Student: The target is a DUF4625 domain-containing protein from Bacteroidota, possibly just one domain: MKQLTKSFIFLGLFLSFQSCKKEEPSPFPEIEFISISSTEVVEFENQLEVIISYSDVNGDLGTIDADDLTLKVKDSRLDDFDWYHVPPLAPNSEELELEGTFSIHLNPLFLLGNGDDESTNFSIQLKDRAQNWSNQITTPTVSIRDSL

The starting antibody Fv is: VH: QVQLTESGPGLVAPSQSLSITCTVSGFSLTDYGVHWVRQPPGKGLEWLVVIYKEDAEKYNSALKSRLSISKDNSKSQVFLKMNSLQTDDTAMYYCARLDEDGYWGQGTTLTVSS VL: DIELTQSPATLSVTPGDSVSLSCRASQSVQHRLHWYQQKSHESPRLLIKYASIRSSGIPSRFSGSGSGTDFTLSINSVETEDFGMYFCQQSMSPLSTFGGGTKLEIK

Predicted structure:
Amino acid sequence: MKQLTKSFIFLGLFLSFQSCKKEEPSPFPEIEFISISSTEVVEFENQLEVIISYSDVNGDLGTIDADDLTLKVKDSRLDDFDWYHVPPLAPNSEELELEGTFSIHLNPLFLLGNGDDESTNFSIQLKDRAQNWSNQITTPTVSIRDSL
Amino acid sequence: QVQLTESGPGLVAPSQSLSITCTVSGFSLTDYGVHWVRQPPGKGLEWLVVIYKEDAEKYNSALKSRLSISKDNSKSQVFLKMNSLQTDDTAMYYCARLDEDGYWGQGTTLTVSS
Amino acid sequence: DIELTQSPATLSVTPGDSVSLSCRASQSVQHRLHWYQQKSHESPRLLIKYASIRSSGIPSRFSGSGSGTDFTLSINSVETEDFGMYFCQQSMSPLSTFGGGTKLEIK
Repeated sequence: MKQLTKSFIFLGLFLSFQSCKKEEPSPFPEIEFISISSTEVVEFENQLEVIISYSDVNGDLGTIDADDLTLKVKDSRLDDFDWYHVPPLAPNSEELELEGTFSIHLNPLFLLGNGDDESTNFSIQLKDRAQNWSNQITTPTVSIRDSL
Repeated sequence: QVQLTESGPGLVAPSQSLSITCTVSGFSLTDYGVHWVRQPPGKGLEWLVVIYKEDAEKYNSALKSRLSISKDNSKSQVFLKMNSLQTDDTAMYYCARLDEDGYWGQGTTLTVSS
Repeated sequence: DIELTQSPATLSVTPGDSVSLSCRASQSVQHRLHWYQQKSHESPRLLIKYASIRSSGIPSRFSGSGSGTDFTLSINSVETEDFGMYFCQQSMSPLSTFGGGTKLEIK
């Protein structure tokens, strides 16, 4: 009885150590919403700034080529994305763990319909140079009012 | 498979009205907007109108007074109407999803001739 | 309305040549500029979305560049199947527009 109990405990401990040693690295970047400069705008104003945080274990965020777009933002009312160029966020020759913040200046907003106001939010994703997409984040609701 | 299919009258006399139907499959009209684009014979593409997933409508400014668009989400159909047809409205008429995937119908020919 | 001006109107080339097609917008469209190919008797086909992103299934010899008002479609080593019309389209304005097109033809 006591011998079997000790063997069972040692076996359980051994499996725990093996499970800890088999942790898979995550190649995917992670992002979080930090802030938006306002939740109320008048249409056609260039006013919204969104700040996100990022975390990437491979240090491969951003690109040197301005035509290699890796950040996309979608207005929930539309089918289209706005794409942004992200410059390299770390030395491009190094695979360093990377954390920081990034500021996104949104395109001017407009009313899609004929009413006086609308609501939207923005979904945001970025990808690394290995083409791995981050989790998606969403801003708080933004109210858009008539330019009058 | 995403598919858009246009159907229309083919031949119409001047001053009459056009009515064309776009029937969609493989997606919901509550998820995507649908555009109408025309192409006169041997010429370029002219964007006409969009109806967004949330029913907002935007029209080509030069044609706005003659165009209307509507849809029936439950029938998966989008309807284009154009009034006061002239011979230079002769064209291939396409419906399309002009989102990042870029799906187009085969088009339907309209001839405006007496 | 945002006007798109394509140039040249016609490109006459031999298969194997590399070419560049231009699209200029009357005001900034940022990256909301798309390129379509249209072969004779066919519907337009999306080649490049958002100025520089190849659509699914498009060969790597097609590439796009630019932002704002000046955009280029490049075809590296033209193949016989590439002859036809090329149009740019902007989706920045709620009132979308197409360029006048460039005809790519065999020399």

How does it sit?

Tutor: Every structure and outcome here is computed, not measured. H: and L: mark the antibody's heavy and light chains, each numbered sequentially; unprefixed residues are the target's. The heavy loops reach Ser76, Arg77, Asp79 and Leu112. The light loops cover Asp80 through Trp83, plus Asp67, Leu69, Asn107 and Phe110. Each trial is compared with the reference, the best design so far.

Student: A colleague thinks L:Tyr50Ile with L:Ile53His binds more poorly than the start. Is that so?

Tutor: Yes, predicted binding is far poorer. In CDR-L2, L:Tyr50 hydrogen-bonds to Phe81's backbone and lies against Phe81 and Trp83, while L:Ile53 also touches Trp83. The variant has no reliable placement, so disruption of this aromatic patch is only an inference.

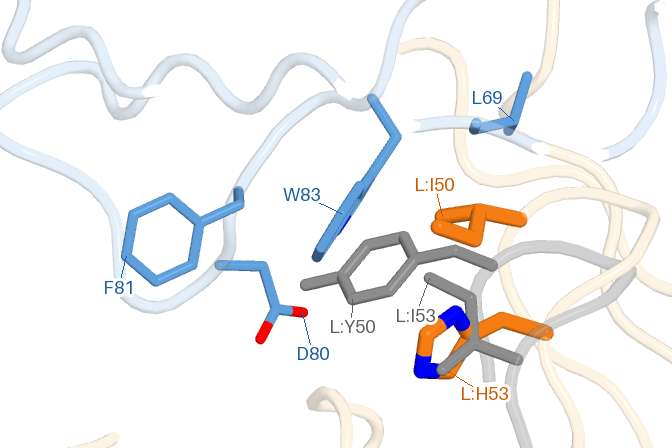
L:Tyr50Ile and L:Ile53His near Phe81 and Trp83, with old side chains gray, new ones orange and target residues blue. These views use one predicted model apiece and draw its polar contacts as dashes; the text counts only contacts that most of the models share.

Student: How do L:Ser52Gly and L:Ser91Leu alter recognition?

Tutor: Predicted recognition worsens sharply. Glycine gives up CDR-L2's hydrogen bond to Asp67's backbone. In CDR-L3, leucine cannot replace serine's hydrogen bond to Asp80. Either loss could contribute.

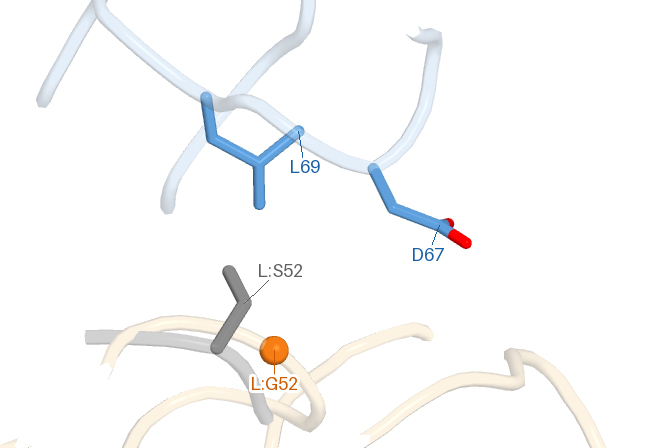
L:Ser52Gly near Asp67 and Leu69.

Student: Do H:Lys53Asn and H:Glu54Gln undermine what the reference does well?

Tutor: Yes, severely, in the prediction. In CDR-H2, lysine bonds to Ser76's backbone and rests along Arg77. Asparagine bonds to Arg77's backbone instead, and glutamine moves over to Leu112. The whole antibody shifts, losing H:Gly33's bond to Asp79 and H:Glu100's contact with Phe81.

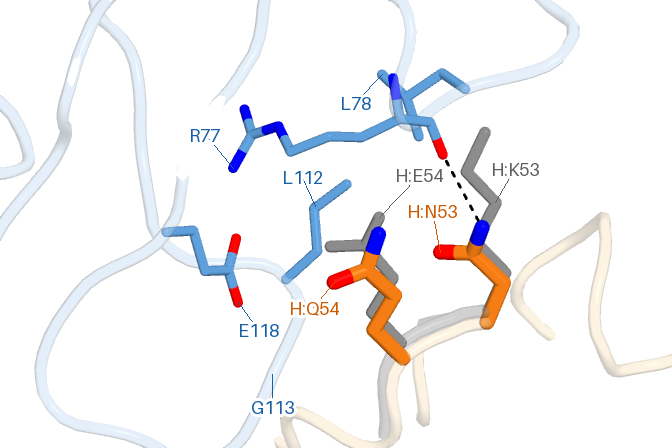
H:Lys53Asn and H:Glu54Gln near Arg77 and Leu112, with the old binder laid onto the new pose.

Student: Is H:Tyr32His with L:Tyr50Thr affinity-enhancing, affinity-reducing or neutral?

Tutor: Affinity-reducing, as modelled. Either CDR-H1 residue merely grazes Asp79. Threonine still touches Trp83 but loses tyrosine's contact and hydrogen bond with Phe81, perhaps because it is too short.

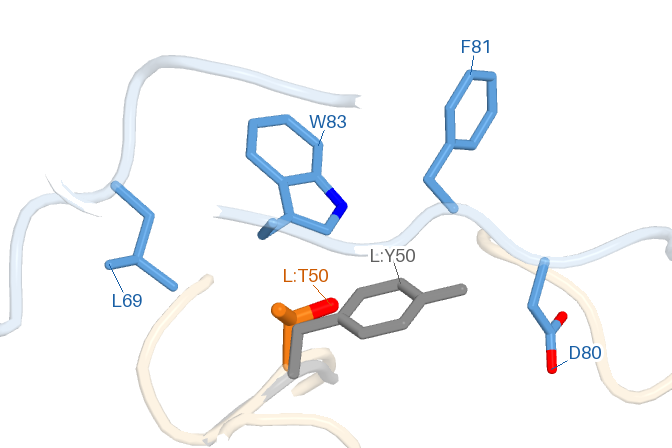
L:Tyr50Thr near Phe81 and Trp83.

Student: My colleague expects H:Gly33Ser with H:Ala56Asp to bind more poorly. Does it?

Tutor: No, predicted binding is stronger, and this becomes the reference. In CDR-H1, serine keeps glycine's backbone bond to Asp79. In CDR-H2, aspartate extends alanine's Leu112 contact to Gly113, though it approaches the similarly charged Glu118. Both L:Arg32's salt bridge and L:Ser91's hydrogen bond to Asp80 disappear, so the contacts don't readily explain the gain.

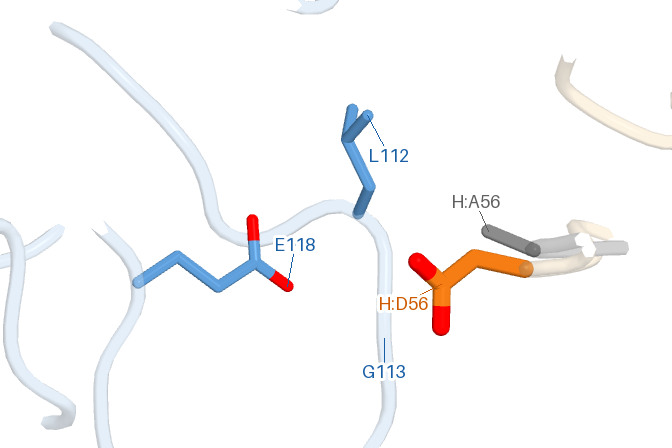
H:Ala56Asp near Leu112, Gly113 and Glu118.

Student: What do H:Tyr52Met and L:Ser52Ile do to recognition?

Tutor: It is predicted to deteriorate greatly, leaving no trustworthy pose. The swaps remove a CDR-H2 ring lying against Leu78 and Leu112, and put a branched hydrocarbon where a small polar side chain meets Asp67. Both are plausible causes.

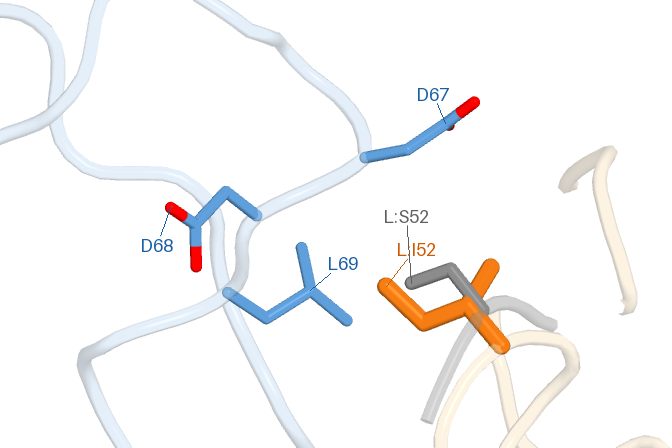
L:Ser52Ile near Asp67 and Leu69.

Student: Do H:Glu57Trp and L:His31Phe undermine the reference?

Tutor: Yes, the predicted loss is large. The CDR-H2 tryptophan only skims Leu112 and Asn114, adding little to glutamate's faint contact. In CDR-L1, phenylalanine still meets Leu69 but lacks the ring nitrogens for histidine's bond to Trp83's backbone. The framework bond from L:Gly66 to Asp67 goes too.

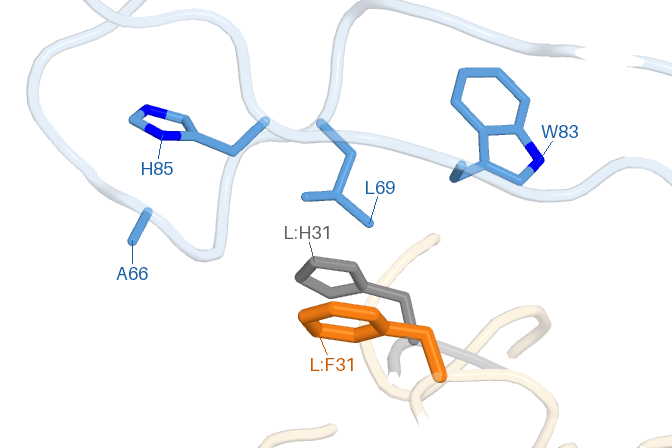
L:His31Phe near Leu69 and Trp83.

Student: How would you classify H:Asp31Asn with L:Gln30Asn?

Tutor: Affinity-enhancing in the prediction, so both swaps carry forward. In CDR-L1, the shorter amide keeps its hydrogen bond to Asn107. In CDR-H1, aspartate has no consistent partner, while asparagine brushes Asp79. Removing negative charge near that acid may help, but neither swap is isolated.

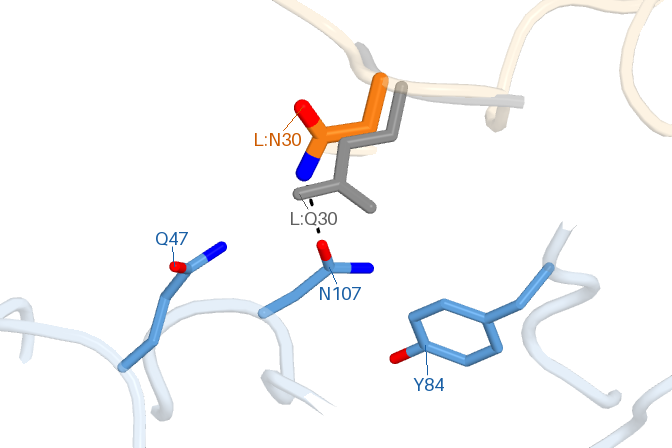
L:Gln30Asn near Asn107.

Student: Is my colleague right that H:Tyr52Arg with L:Tyr50Phe binds more poorly?

Tutor: Yes, much more poorly by prediction, with no dependable pose. Arginine brings charge to the site of Leu78 and Leu112. Phenylalanine keeps the ring but lacks the hydroxyl of L:Tyr50, which in the reference bonds to Asp80 and Phe81's backbone. Their effects cannot be separated here.

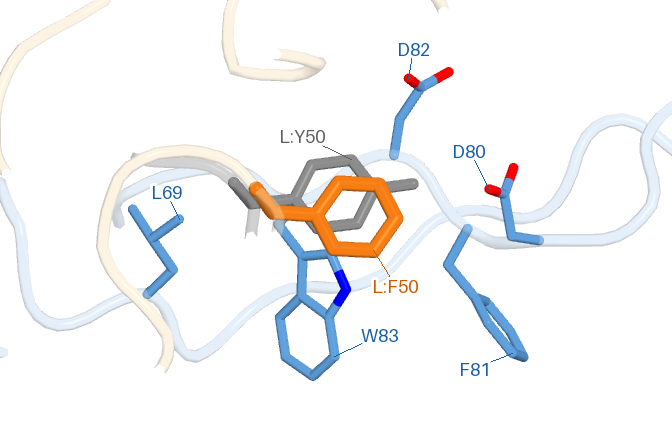
L:Tyr50Phe near Asp80, Phe81 and Trp83.

Student: How do H:Asp56Asn and L:Ser93Gly change recognition?

Tutor: Predicted recognition improves, making this the reference. Asparagine keeps aspartate's fit against Leu112 and Gly113 without the negative charge beside Glu118, a plausible benefit. In CDR-L3, glycine lightly touches Phe110 where serine had no regular contact, and may also contribute.

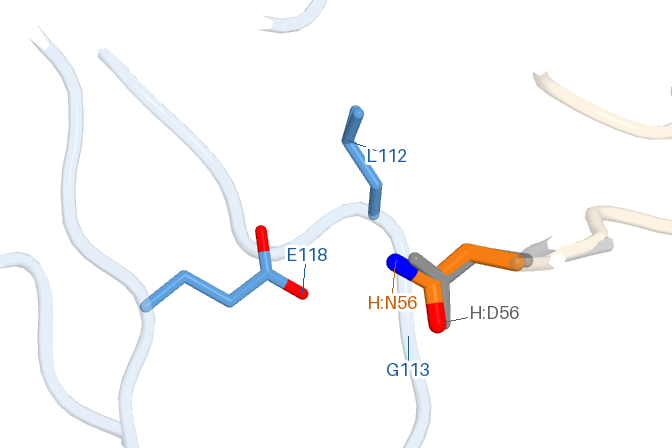
H:Asp56Asn near Leu112, Gly113 and Glu118.

Student: Do L:Arg32Gln and L:Ile53Leu undercut the reference?

Tutor: Yes, predicted binding falls. In this reference, CDR-L1's arginine forms salt bridges with Asp80 and Asp82 and bonds to Phe81's backbone. Of these partners, neutral glutamine retains only Asp82. Leucine preserves the Trp83 contact, so the missing charge is the likelier cause.

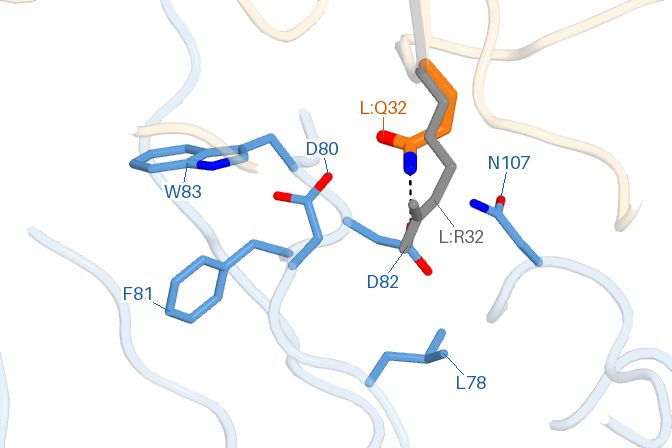
L:Arg32Gln near Asp80, Phe81 and Asp82.

Student: Does H:Tyr32Gln with L:Pro94Thr enhance affinity, reduce it or leave it alone?

Tutor: It reduces predicted affinity. H:Tyr32 now rests against Asp79, which glutamine hardly reaches. In CDR-L3, threonine keeps proline's contacts with Phe44 and Phe110, but may hold the loop less rigidly.

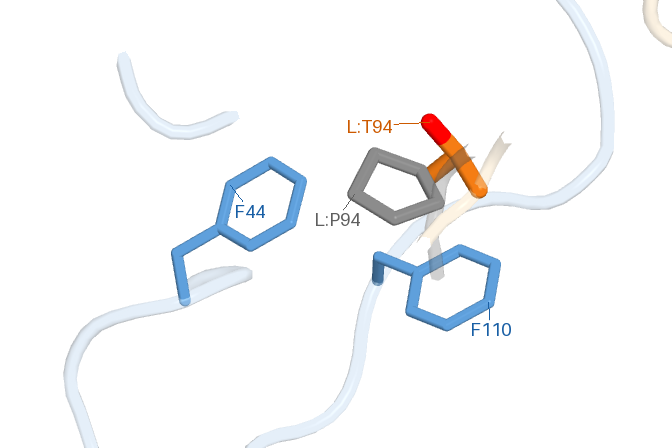
L:Pro94Thr near Phe44 and Phe110.

Student: My colleague suspects H:Tyr32Ser with H:Glu57Leu is the poorer binder. Is it?

Tutor: Yes, it is predicted to be weaker. Serine also gives up most of the Asp79 contact, while leucine, like glutamate, scarcely meets Leu112. Together with the previous trial, this suggests the tyrosine's broad ring is useful.

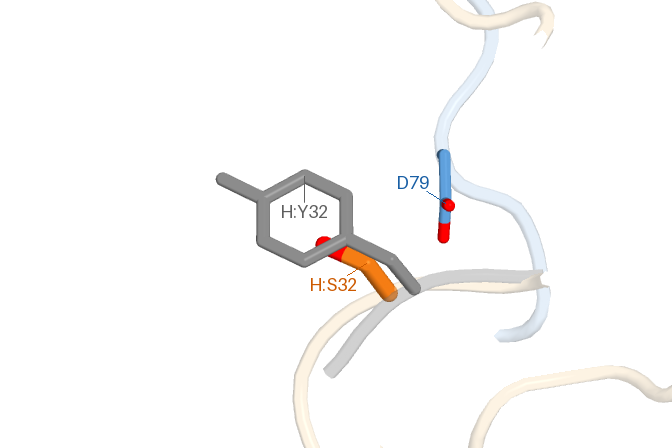
H:Tyr32Ser near Asp79.

Student: How is recognition affected by H:Tyr52Arg with H:Asp99Glu?

Tutor: It worsens greatly in the model. Arginine keeps Leu112 but loses Leu78. In CDR-H3, the longer glutamate remains near Asp79 and now presses against both it and Asp80, probably an unfavorable crowding of acids. H:Tyr52Arg thus fares badly with different partners, which casts suspicion on it.

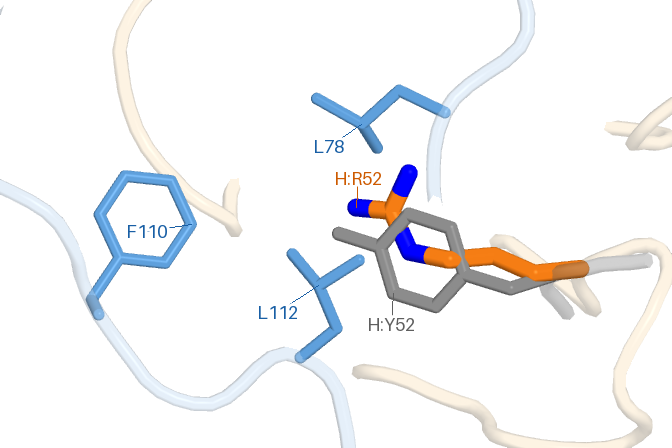
H:Tyr52Arg near Leu78 and Leu112.

Student: Do H:Tyr52Phe and L:Arg32Lys undermine the reference?

Tutor: No, the variant keeps pace in the prediction, though the reference stays. Phenylalanine holds both Leu78 and Leu112. Lysine keeps the salt bridges to Asp80 and Asp82 without the bond to Phe81's backbone. The ring and the positive charge seem to be the essentials.

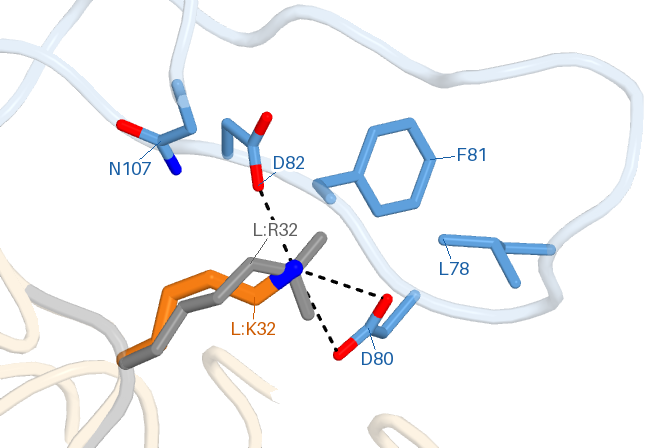
L:Arg32Lys near Asp80, Phe81 and Asp82.

Student: How do you classify H:Ser33Lys with H:Asn56Trp?

Tutor: Strongly affinity-reducing, as computed. Lysine trades the backbone bond to Asp79 for salt bridges with Asp79 and Asp80, and tryptophan still covers Leu112 and Gly113. But H:Lys53 loses Arg77 and its bonds to the backbones of Ser76 and Leu78. The added bulk may displace it, outweighing the new charge pairs.

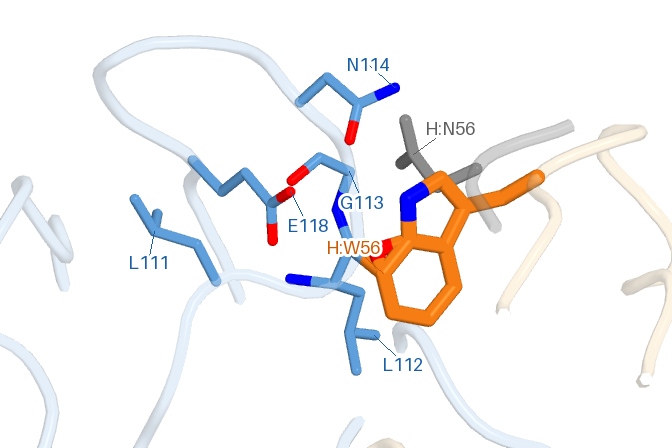
H:Asn56Trp near Leu112, Gly113 and Glu118.

Student: Which design is best overall?

Tutor: The one carrying H:Asp31Asn, H:Gly33Ser, H:Ala56Asn, L:Gln30Asn and L:Ser93Gly. Its modelled interface is confident, and its predicted binding is far better than the start's.

Its sequence is: VH: QVQLTESGPGLVAPSQSLSITCTVSGFSLTNYSVHWVRQPPGKGLEWLVVIYKEDNEKYNSALKSRLSISKDNSKSQVFLKMNSLQTDDTAMYYCARLDEDGYWGQGTTLTVSS VL: DIELTQSPATLSVTPGDSVSLSCRASQSVNHRLHWYQQKSHESPRLLIKYASIRSSGIPSRFSGSGSGTDFTLSINSVETEDFGMYFCQQSMGPLSTFGGGTKLEIK

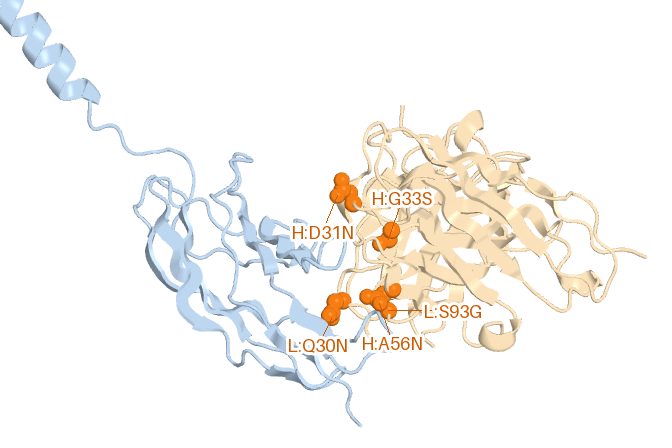
The final complex, with the target pale blue, the binder pale orange and side chains that differ from the start as orange spheres.

Student: What does this target want from a binder?

Tutor: The swaps all come in pairs, so individual preferences are inferences. The predictions favor a positive residue at L:32 for Asp80 and Asp82, an aromatic ring at H:52 for Leu78 and Leu112, and tyrosine at L:50 for Phe81 and Trp83, with an aliphatic neighbor at L:53.

They also favor keeping the side chains that bond to target backbone: L:His31 to Trp83, L:Ser52 to Asp67, and H:Lys53 to Ser76 and Leu78. Tyrosine suits H:32 against Asp79, proline suits L:94 against Phe44 and Phe110, and compact neutral residues suit H:33 and H:56.

Avoid extra bulk at those last two positions, longer acids reaching toward Asp79 and Asp80, and hydrophobic replacements for the hydrogen-bonding residues. Even a new salt bridge may not help if established contacts are lost with it.